# Tuning an antibody against an EthD family reductase

The target is an EthD family reductase from *Arthrobacter zhangbolii*. The binding site is mostly helical, bordered by a short stretch of strand.

Target sequence: MHTLVVLYGHPLDHDAFRTHFTTVHLPLARNIPGIRGFRHSHRLTAPEGTAPYFALFEADFDDEPAMQEAMTTAEGQLANADIPNFASGGVTVFTYRR

Starting antibody Fv: VH: EVKLEESGGGLVQPGGSMKLSCAASGFLFSWLIMDWVRQSPEKGLEWVAEIETKARNYAIHYAESVKGRFTVSRDDSKSSVYLQMNSLRAEDTGIYYCSGGVFVYWGQGTLVTVSA VL: QVVLTQSPGIMSASPGEKVTITCSASSSVPGIYWFQQKPGTSPKLWIYSTSNLMSGVPARFRGSGSGTSYSLTISRMEAEDAATYYCQQRQYGIVTFGGGTKLEIK

A model of the two together, with the target as the first chain:
Amino acid sequence: MHTLVVLYGHPLDHDAFRTHFTTVHLPLARNIPGIRGFRHSHRLTAPEGTAPYFALFEADFDDEPAMQEAMTTAEGQLANADIPNFASGGVTVFTYRR
Amino acid sequence: EVKLEESGGGLVQPGGSMKLSCAASGFLFSWLIMDWVRQSPEKGLEWVAEIETKARNYAIHYAESVKGRFTVSRDDSKSSVYLQMNSLRAEDTGIYYCSGGVFVYWGQGTLVTVSA
Amino acid sequence: QVVLTQSPGIMSASPGEKVTITCSASSSVPGIYWFQQKPGTSPKLWIYSTSNLMSGVPARFRGSGSGTSYSLTISRMEAEDAATYYCQQRQYGIVTFGGGTKLEIK
């Protein structure tokens, strides 16, 4: 099992981010072939102060080759291409194996 | 917002060479598969070449009509993709578009005219 | 090489008419992508993976089909829908486009 993680920095407009993320971006991400499950939140908290990130997305794949294959599809490319439309605070991306 | 801008088009004689450039602005260029597509009144949209991302070892695919004559390349550090065109023919005339994300983003196109 | 044949090549429709544009593939494909292009502009991805509308595409558009037979349908023609429509397929990094259908408003 291989998981893709996307952390979103704090955007210029929180409400615009939440609206686009939930109504446009997540539907695009759900269409990516080979996803075994995914998780997300746009309401992150910290024990004190503001959380260092605004939102989280994770997607599970069978393995790293399956994740790479999914990203070469039109659906994967479309999801990647949408990120600049709402992620004004930038993104941090990493993966991990289970 | 991702924005693509082609340049380098113009008039060239048959048998000549020309290099097209496409500059991208916006995040995540290195994540996007990049394509060249040309358009003429006679043929409509015609795919030319594709270059994949670093994760796919920058794999390259060409249309049969241009294989051996055209070379696609990319420079992720400059957010740019290039098309070197050699041994140009009259049928290569058209508007050349740079496209990203498997045809999600398109530039405005640059005109290439191959004429004596 | 997969050849995509669009029909008709040119058509006209009055406001409110139903429009159907077809795309036939020479061999089975997993799906078709549709592009809209207006004069003097670049193509726009309109419908992806056969039936999914891009964000901002009016709900009157529908894509359907499977195997070798695909269509784009507009339930009620609007003047702004006048454009050229192209179908496209991609397999293993190899891409082909249909010849286009020019849709005009009467």
């Amino acid at each position: 099992m291989h998981t893709l993680v996307v952390l979103y920095g704090h955007p210029l407009d929180h409400d615009a981010f939440r609206t686009h993320f939930t109504t446009v971006h997540l539907p695009l991400a759900r269409n990516i072939p080979g996803i075994r499950g995914f998780r997300h939140s746009h309401r992150l908290t910290a024990p004190e102060g503001t959380a260092p990130y605004f939102a989280l997305f994770e997607a599970d794949f069978d393995d790293e080759p399956a994740m790479q294959e999914a990203m070469t599809t039109a659906e994967g490319q479309l999801a990647n291409a949408d990120i600049p439309n709402f992620a004004s605070g930038g993104v941090t991306v990493f993966t991990y194996r289970r | 917002e991702v924005k693509l801008e082609e340049s380098g088009g113009g008039l060239v004689q048959p048998g000549g060479s020309m290099k097209l450039s496409c500059a991208a602005s916006g995040f995540l260029f290195s994540w996007l598969i990049m394509d060249w597509v040309r358009q003429s009144p006679e043929k409509g949209l015609e795919w030319v070449a594709e270059i994949e991302t670093k994760a796919r070892n920058y794999a390259i695919h060409y249309a049969e009509s241009v294989k051996g004559r055209f070379t696609v390349s990319r420079d992720d550090s400059k957010s740019s993709v290039y098309l070197q065109m050699n041994s140009l023919r009259a049928e290569d005339t058209g508007i050349y578009y740079c496209s990203g994300g498997v045809f999600v983003y398109w530039g405005q196109g640059t005109l290439v005219t191959v004429s004596a | 090489q997969v050849v995509l044949t669009q029909s008709p090549g040119i058509m006209s429709a009055s406001p409110g008419e139903k429009v159907t544009i077809t795309c036939s593939a020479s061999s089975s494909v997993p799906g078709i992508y549709w592009f809209q292009q207006k004069p003097g502009t670049s193509p726009k991805l309109w419908i992806y993976s056969t039936s999914n509308l891009m964000s901002g595409v009016p709900a009157r558009f529908r894509g359907s089909g499977s195997g070798t037979s695909y269509s784009l349908t507009i339930s009620r023609m609007e003047a702004e829908d006048a454009a050229t429509y192209y179908c496209q397929q991609r397999q293993y990094g190899i891409v082909t486009f249909g010849g286009g259908t020019k849709l005009e408003i009467k």

Residues are numbered sequentially along each chain. Antibody residues are marked heavy-chain or light-chain. All structures and outcomes here are computed predictions, not measurements.

## Step 1: light-chain Y33L and N52L

Light-chain Y33 rests against target A74, while light-chain N52 grazes target N31. Are leucines at both positions likely to reinforce the interaction?

Prediction: No, they likely undermine it, and are dropped.

Light-chain L52 settles against target N31, but light-chain L33 nearly loses target A74. Either swap could be responsible.

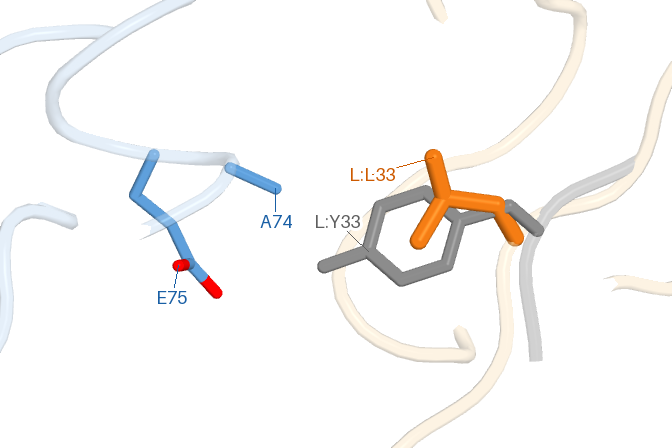
Light-chain Y33L near target A74 and E75, with the old side chain gray, the new orange and target residues blue. The close-ups each come from a single predicted structure, whose polar contacts are dashed; a bond that most other predictions lack is treated as absent in the text.

## Step 2: heavy-chain L28F and I33Y

Heavy-chain L28 touches target I83. Heavy-chain I33 lies against target T72 and Q77, its backbone hydrogen-bonded to the latter. Are two aromatic rings likely to make the antibody stickier?

Prediction: No, likely far less sticky. The starting design stays.

Heavy-chain F28 adds target G90 and V91, and heavy-chain Y33 keeps the old contacts. However, heavy-chain W31 loses its backbone hydrogen bond to target Q77, suggesting that the bulk shifts CDR-H1.

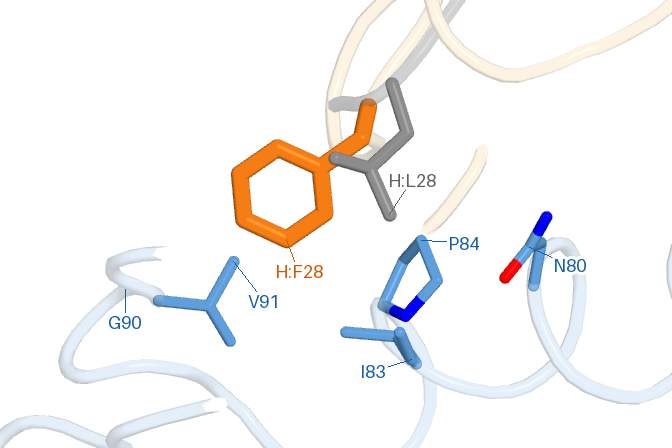
Heavy-chain L28F near target I83, G90 and V91.

## Step 3: light-chain Y48L and S49Y

Light-chain Y48, a framework residue, leans on target L28 and L78, while light-chain S49 hydrogen-bonds to target E75. Does this variant improve on the running best?

Prediction: No, it is a large step backward and is discarded.

Light-chain L48 meets target E75 instead of the leucines, and hydrogen bonds to target E75 and A81 disappear. Uncovering the hydrophobic patch probably contributes.

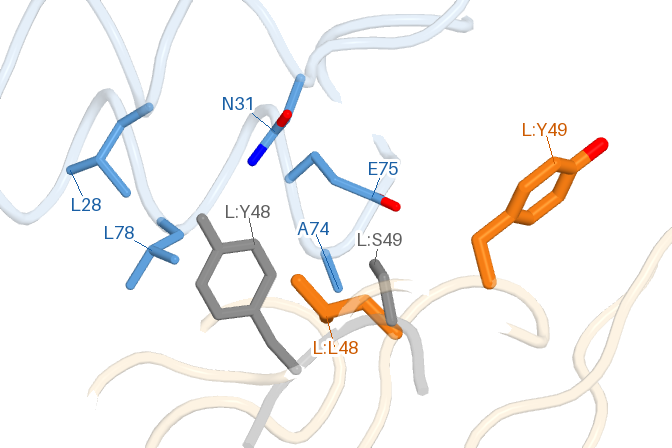
Light-chain Y48L and S49Y near target L28, E75 and L78.

## Step 4: heavy-chain L32Y and light-chain R90Y

Heavy-chain L32 contacts target A81, and light-chain R90 hydrogen-bonds to the backbone of target T72. Could two tyrosines boost binding?

Prediction: No, they likely reduce it sharply. Neither is kept.

The variant cannot be reliably placed on the target, leaving no contacts to interpret.

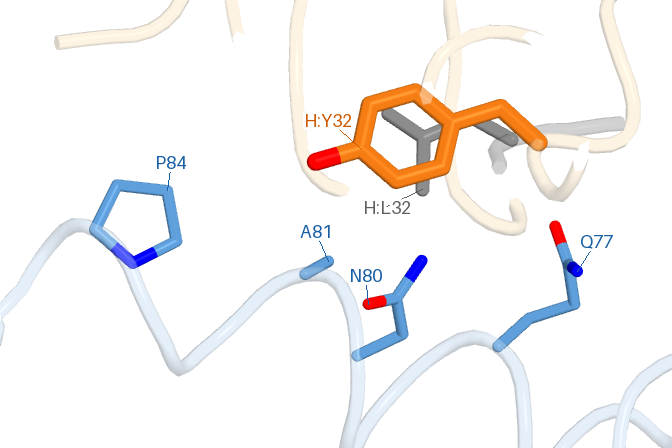
Heavy-chain L32Y near target Q77, N80 and A81.

## Step 5: heavy-chain L28H

Histidine replaces the CDR-H1 leucine resting on target I83. Is this a stronger or weaker binder than the running best?

Prediction: Weaker, so leucine stays.

The histidine leaves target I83 and only brushes target V91. Its polar ring probably suits these greasy neighbors poorly.

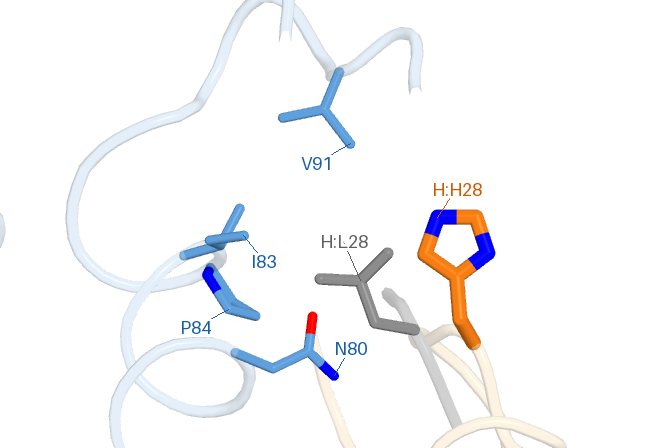
Heavy-chain L28H near target I83 and V91.

## Step 6: heavy-chain R56K and V102I

Heavy-chain R56 in CDR-H2 touches target T72, and heavy-chain V102 in CDR-H3 touches target A74 and Q77. What do these conservative swaps do to binding?

Prediction: Binding becomes stronger, making this the running best.

Both positions keep their partners, and the lysine adds a salt bridge to target E69. That charge pair, or a fuller fit from isoleucine, may outweigh the loss of light-chain hydrogen bonds to target E75 and T72.

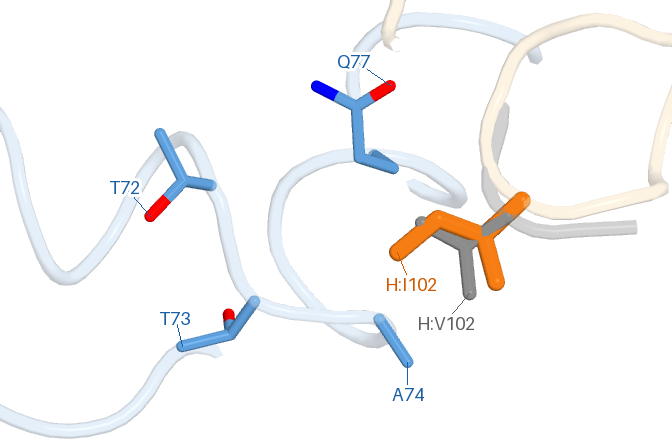
Heavy-chain V102I near target A74 and Q77.

## Step 7: heavy-chain I33V and A55V

Heavy-chain I33 spans target T72 and Q77, while heavy-chain A55 meets target Q68. Are two valines likely to reinforce the interaction?

Prediction: No, they likely leave it as is. Neither is adopted.

Heavy-chain V33 loses target T72 but retains the backbone hydrogen bond, which needs no particular side chain. Heavy-chain V55 still meets target Q68.

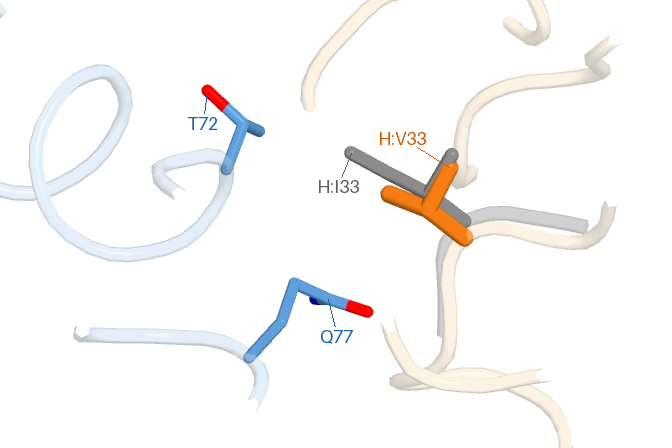
Heavy-chain I33V near target T72 and Q77.

## Step 8: light-chain R90P

Light-chain R90 in CDR-L3 now only skims target T72. Is proline likely to make the antibody stickier?

Prediction: No, likely less sticky. Arginine remains.

Proline gains a contact with target A74, so contacts alone don't explain this. Its rigid backbone may distort the loop.

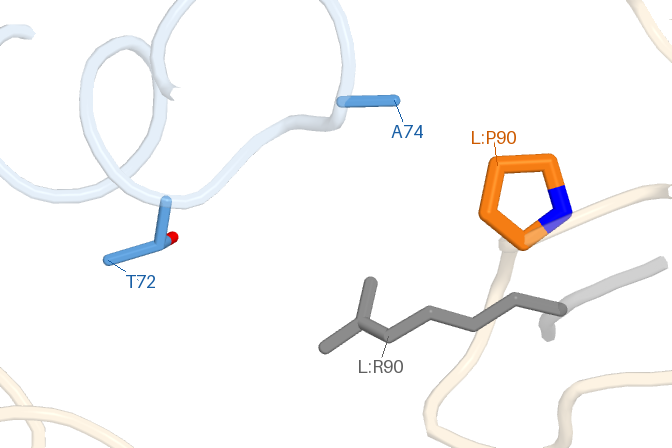
Light-chain R90P near target T72 and A74.

## Step 9: heavy-chain I33V and light-chain Y33L

Heavy-chain I33 sits on target T72 and Q77, and light-chain Y33 on target A74. Does shrinking both improve on the running best?

Prediction: No, it is a large step backward, and both are dropped.

The new side chains release target T72 and A74, and light-chain Y48 slips off target L28. Thinning the packing in several places at once may be too costly.

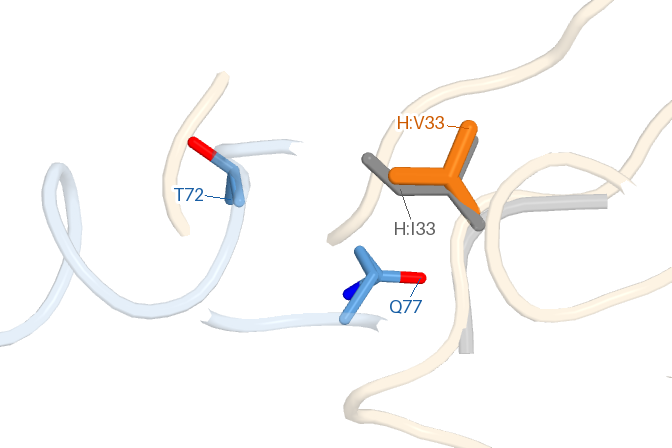
Heavy-chain I33V beside target T72 and Q77.

## Step 10: heavy-chain E52N and T53V

Both CDR-H2 residues make only glancing contact with target T72. Could asparagine and valine boost binding?

Prediction: Yes, they likely do, and both join the running best.

The contacts stay marginal and don't explain the gain. Removing a negative charge from the loop facing target E69 might help, as might a change in loop shape.

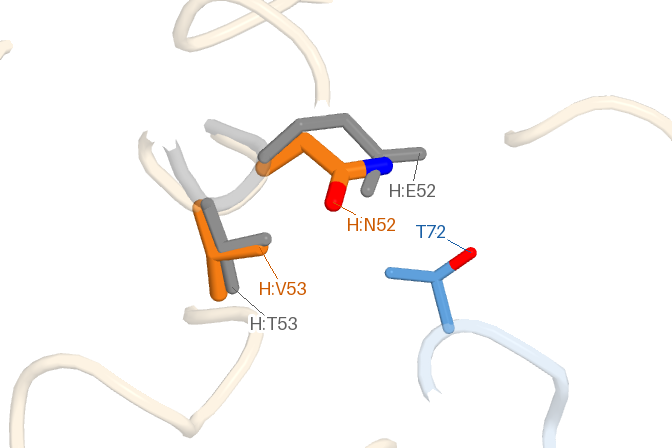
Heavy-chain E52N and T53V near target T72.

## Step 11: heavy-chain L32F

In the running best, heavy-chain L32 merely grazes target Q77. Does phenylalanine make a stronger or weaker binder?

Prediction: Stronger, and the swap is carried forward.

The ring lies against target N80 and A81, apparently filling space well enough to offset heavy-chain F27 leaving target I83 and P84. Tyrosine's earlier result could reflect its hydroxyl or the accompanying light-chain swap.

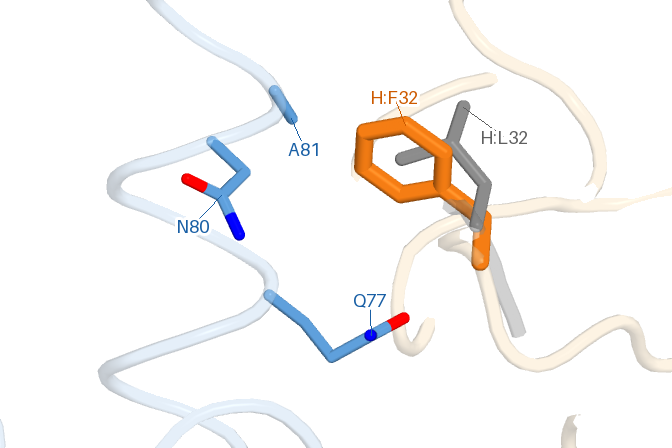
Heavy-chain L32F near target Q77, N80 and A81.

## Step 12: heavy-chain Y105Q and light-chain S55R

Heavy-chain Y105 presses on target A81 and hydrogen-bonds to its backbone, while light-chain S55 touches target V24. What consequence do these swaps have?

Prediction: Binding becomes weaker, so neither is kept.

Arginine still reaches target V24, but glutamine loses the hydrogen bond and most of the packing, a plausible cause. Light-chain Y48 also leaves target L28.

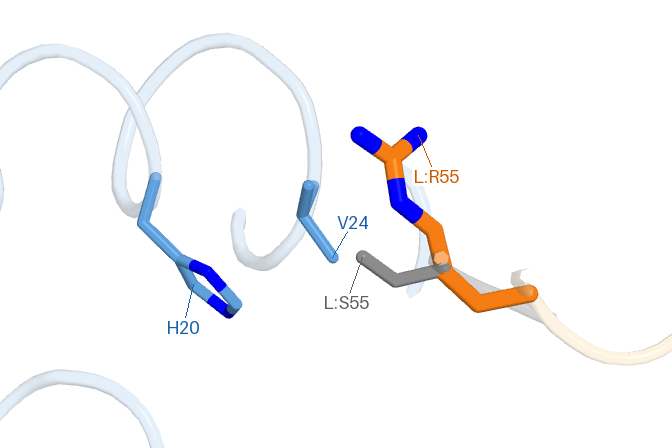
Light-chain S55R near target H20 and V24.

## Step 13: light-chain Y33P

By now, light-chain Y33 hardly reaches target A74. Is proline likely to reinforce the interaction?

Prediction: No, it likely leaves it as is. Tyrosine stays.

Proline makes no lasting target contact, suggesting that the aromatic ring contributes little in this design.

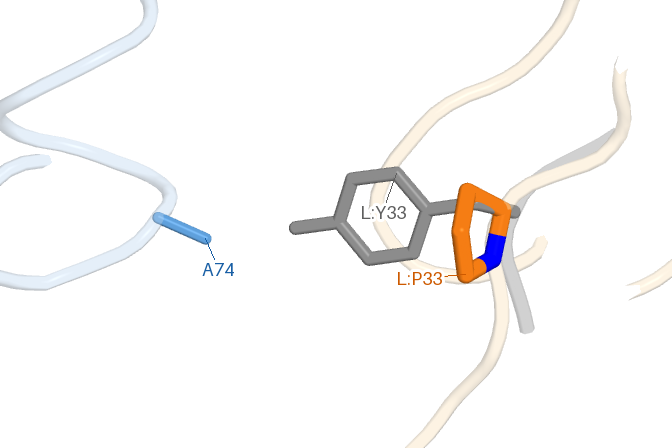
Light-chain Y33P near target A74.

## Step 14: heavy-chain N52G

Heavy-chain N52 just brushes target T72. Is removing its side chain likely to make the antibody stickier?

Prediction: No, likely unchanged. Asparagine is retained.

Glycine has no persistent target contact. The gain in step 10 therefore probably comes from losing glutamate or adding valine, more than from asparagine itself.

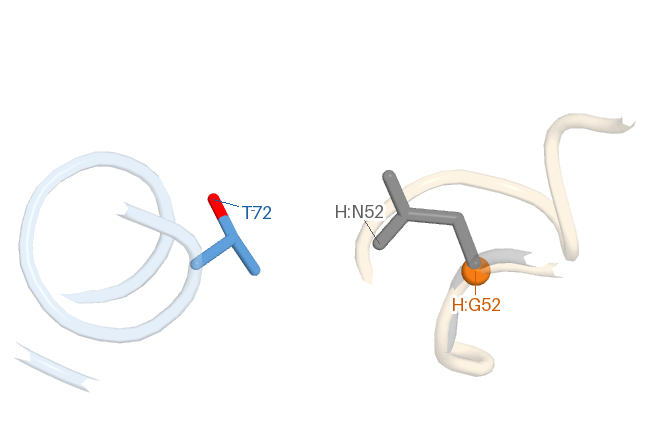
Heavy-chain N52G near target T72.

## Step 15: heavy-chain I102A and light-chain Y33D

Heavy-chain I102 nestles against target A74 and Q77, while light-chain Y33 skims target A74. Does this variant improve on the running best?

Prediction: No, it is a step backward and is set aside.

Alanine scarcely reaches the helix, and aspartate finds no stable target partner. Lost hydrophobic packing is a likely cause, though the new charge may also matter.

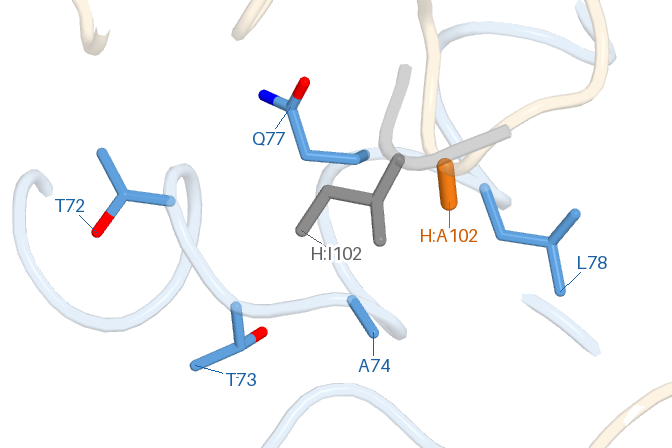
Heavy-chain I102A near target A74, Q77 and L78.

## Step 16: heavy-chain G26W and K56Y

Heavy-chain G26 grazes target P84, while heavy-chain K56 pairs with target E69 and touches target T72. Could two large rings boost binding?

Prediction: No, they likely reduce it. The running best stands.

Tryptophan rests on target P84 and tyrosine on target E69 and T72, but the salt bridge is gone. The extra packing may not make up for it.

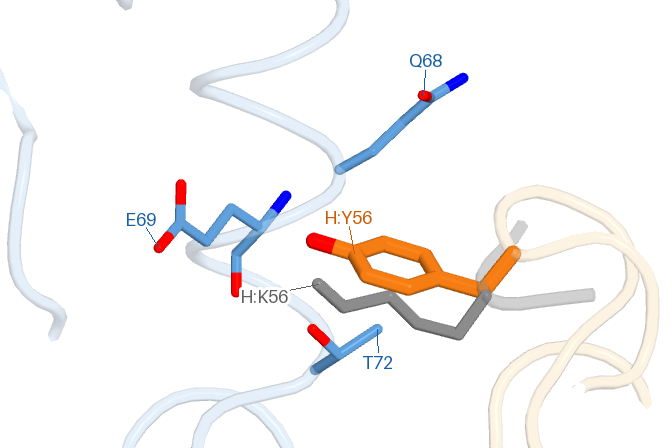
Heavy-chain K56Y near target Q68, E69 and T72.

## The final design

The overall best carries heavy-chain L32F, E52N, T53V, R56K and V102I, with the light chain unchanged. It is predicted to bind far better than the starting design.

Final sequence: VH: EVKLEESGGGLVQPGGSMKLSCAASGFLFSWFIMDWVRQSPEKGLEWVAEINVKAKNYAIHYAESVKGRFTVSRDDSKSSVYLQMNSLRAEDTGIYYCSGGIFVYWGQGTLVTVSA VL: QVVLTQSPGIMSASPGEKVTITCSASSSVPGIYWFQQKPGTSPKLWIYSTSNLMSGVPARFRGSGSGTSYSLTISRMEAEDAATYYCQQRQYGIVTFGGGTKLEIK

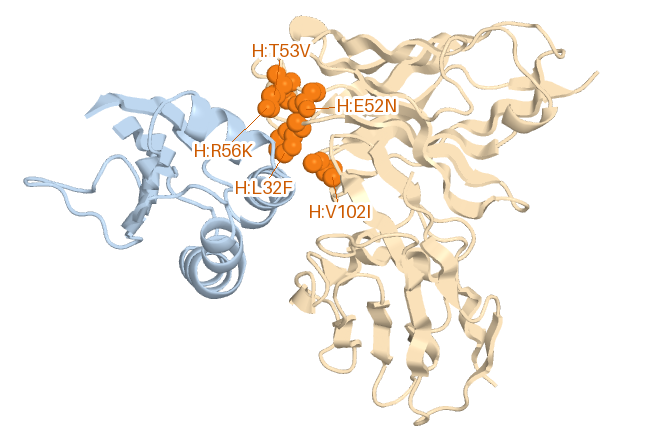
The final complex, with the target pale blue, the antibody pale orange and the changed side chains as orange spheres.

## What this target wants

The predictions favor hydrophobic side chains along target T72 to A81: aromatic heavy-chain W31 and F32, and branched heavy-chain I33, I102 and V104. They also favor keeping the hydrogen bonds from the heavy-chain W31 and I33 backbones to target Q77, and from heavy-chain Y105 to the target A81 backbone.

Around this core, they favor light-chain Y48 over target L28 and L78, a positive heavy-chain K56 beside target E69, and an uncharged heavy-chain position 52 next to valine. These preferences come largely from paired swaps, so individual credit is uncertain.

The predictions argue against histidine at heavy-chain 28, proline at light-chain 90, and trimming several packing residues together. Added bulk is no shortcut either, since every double aromatic swap is predicted to weaken binding.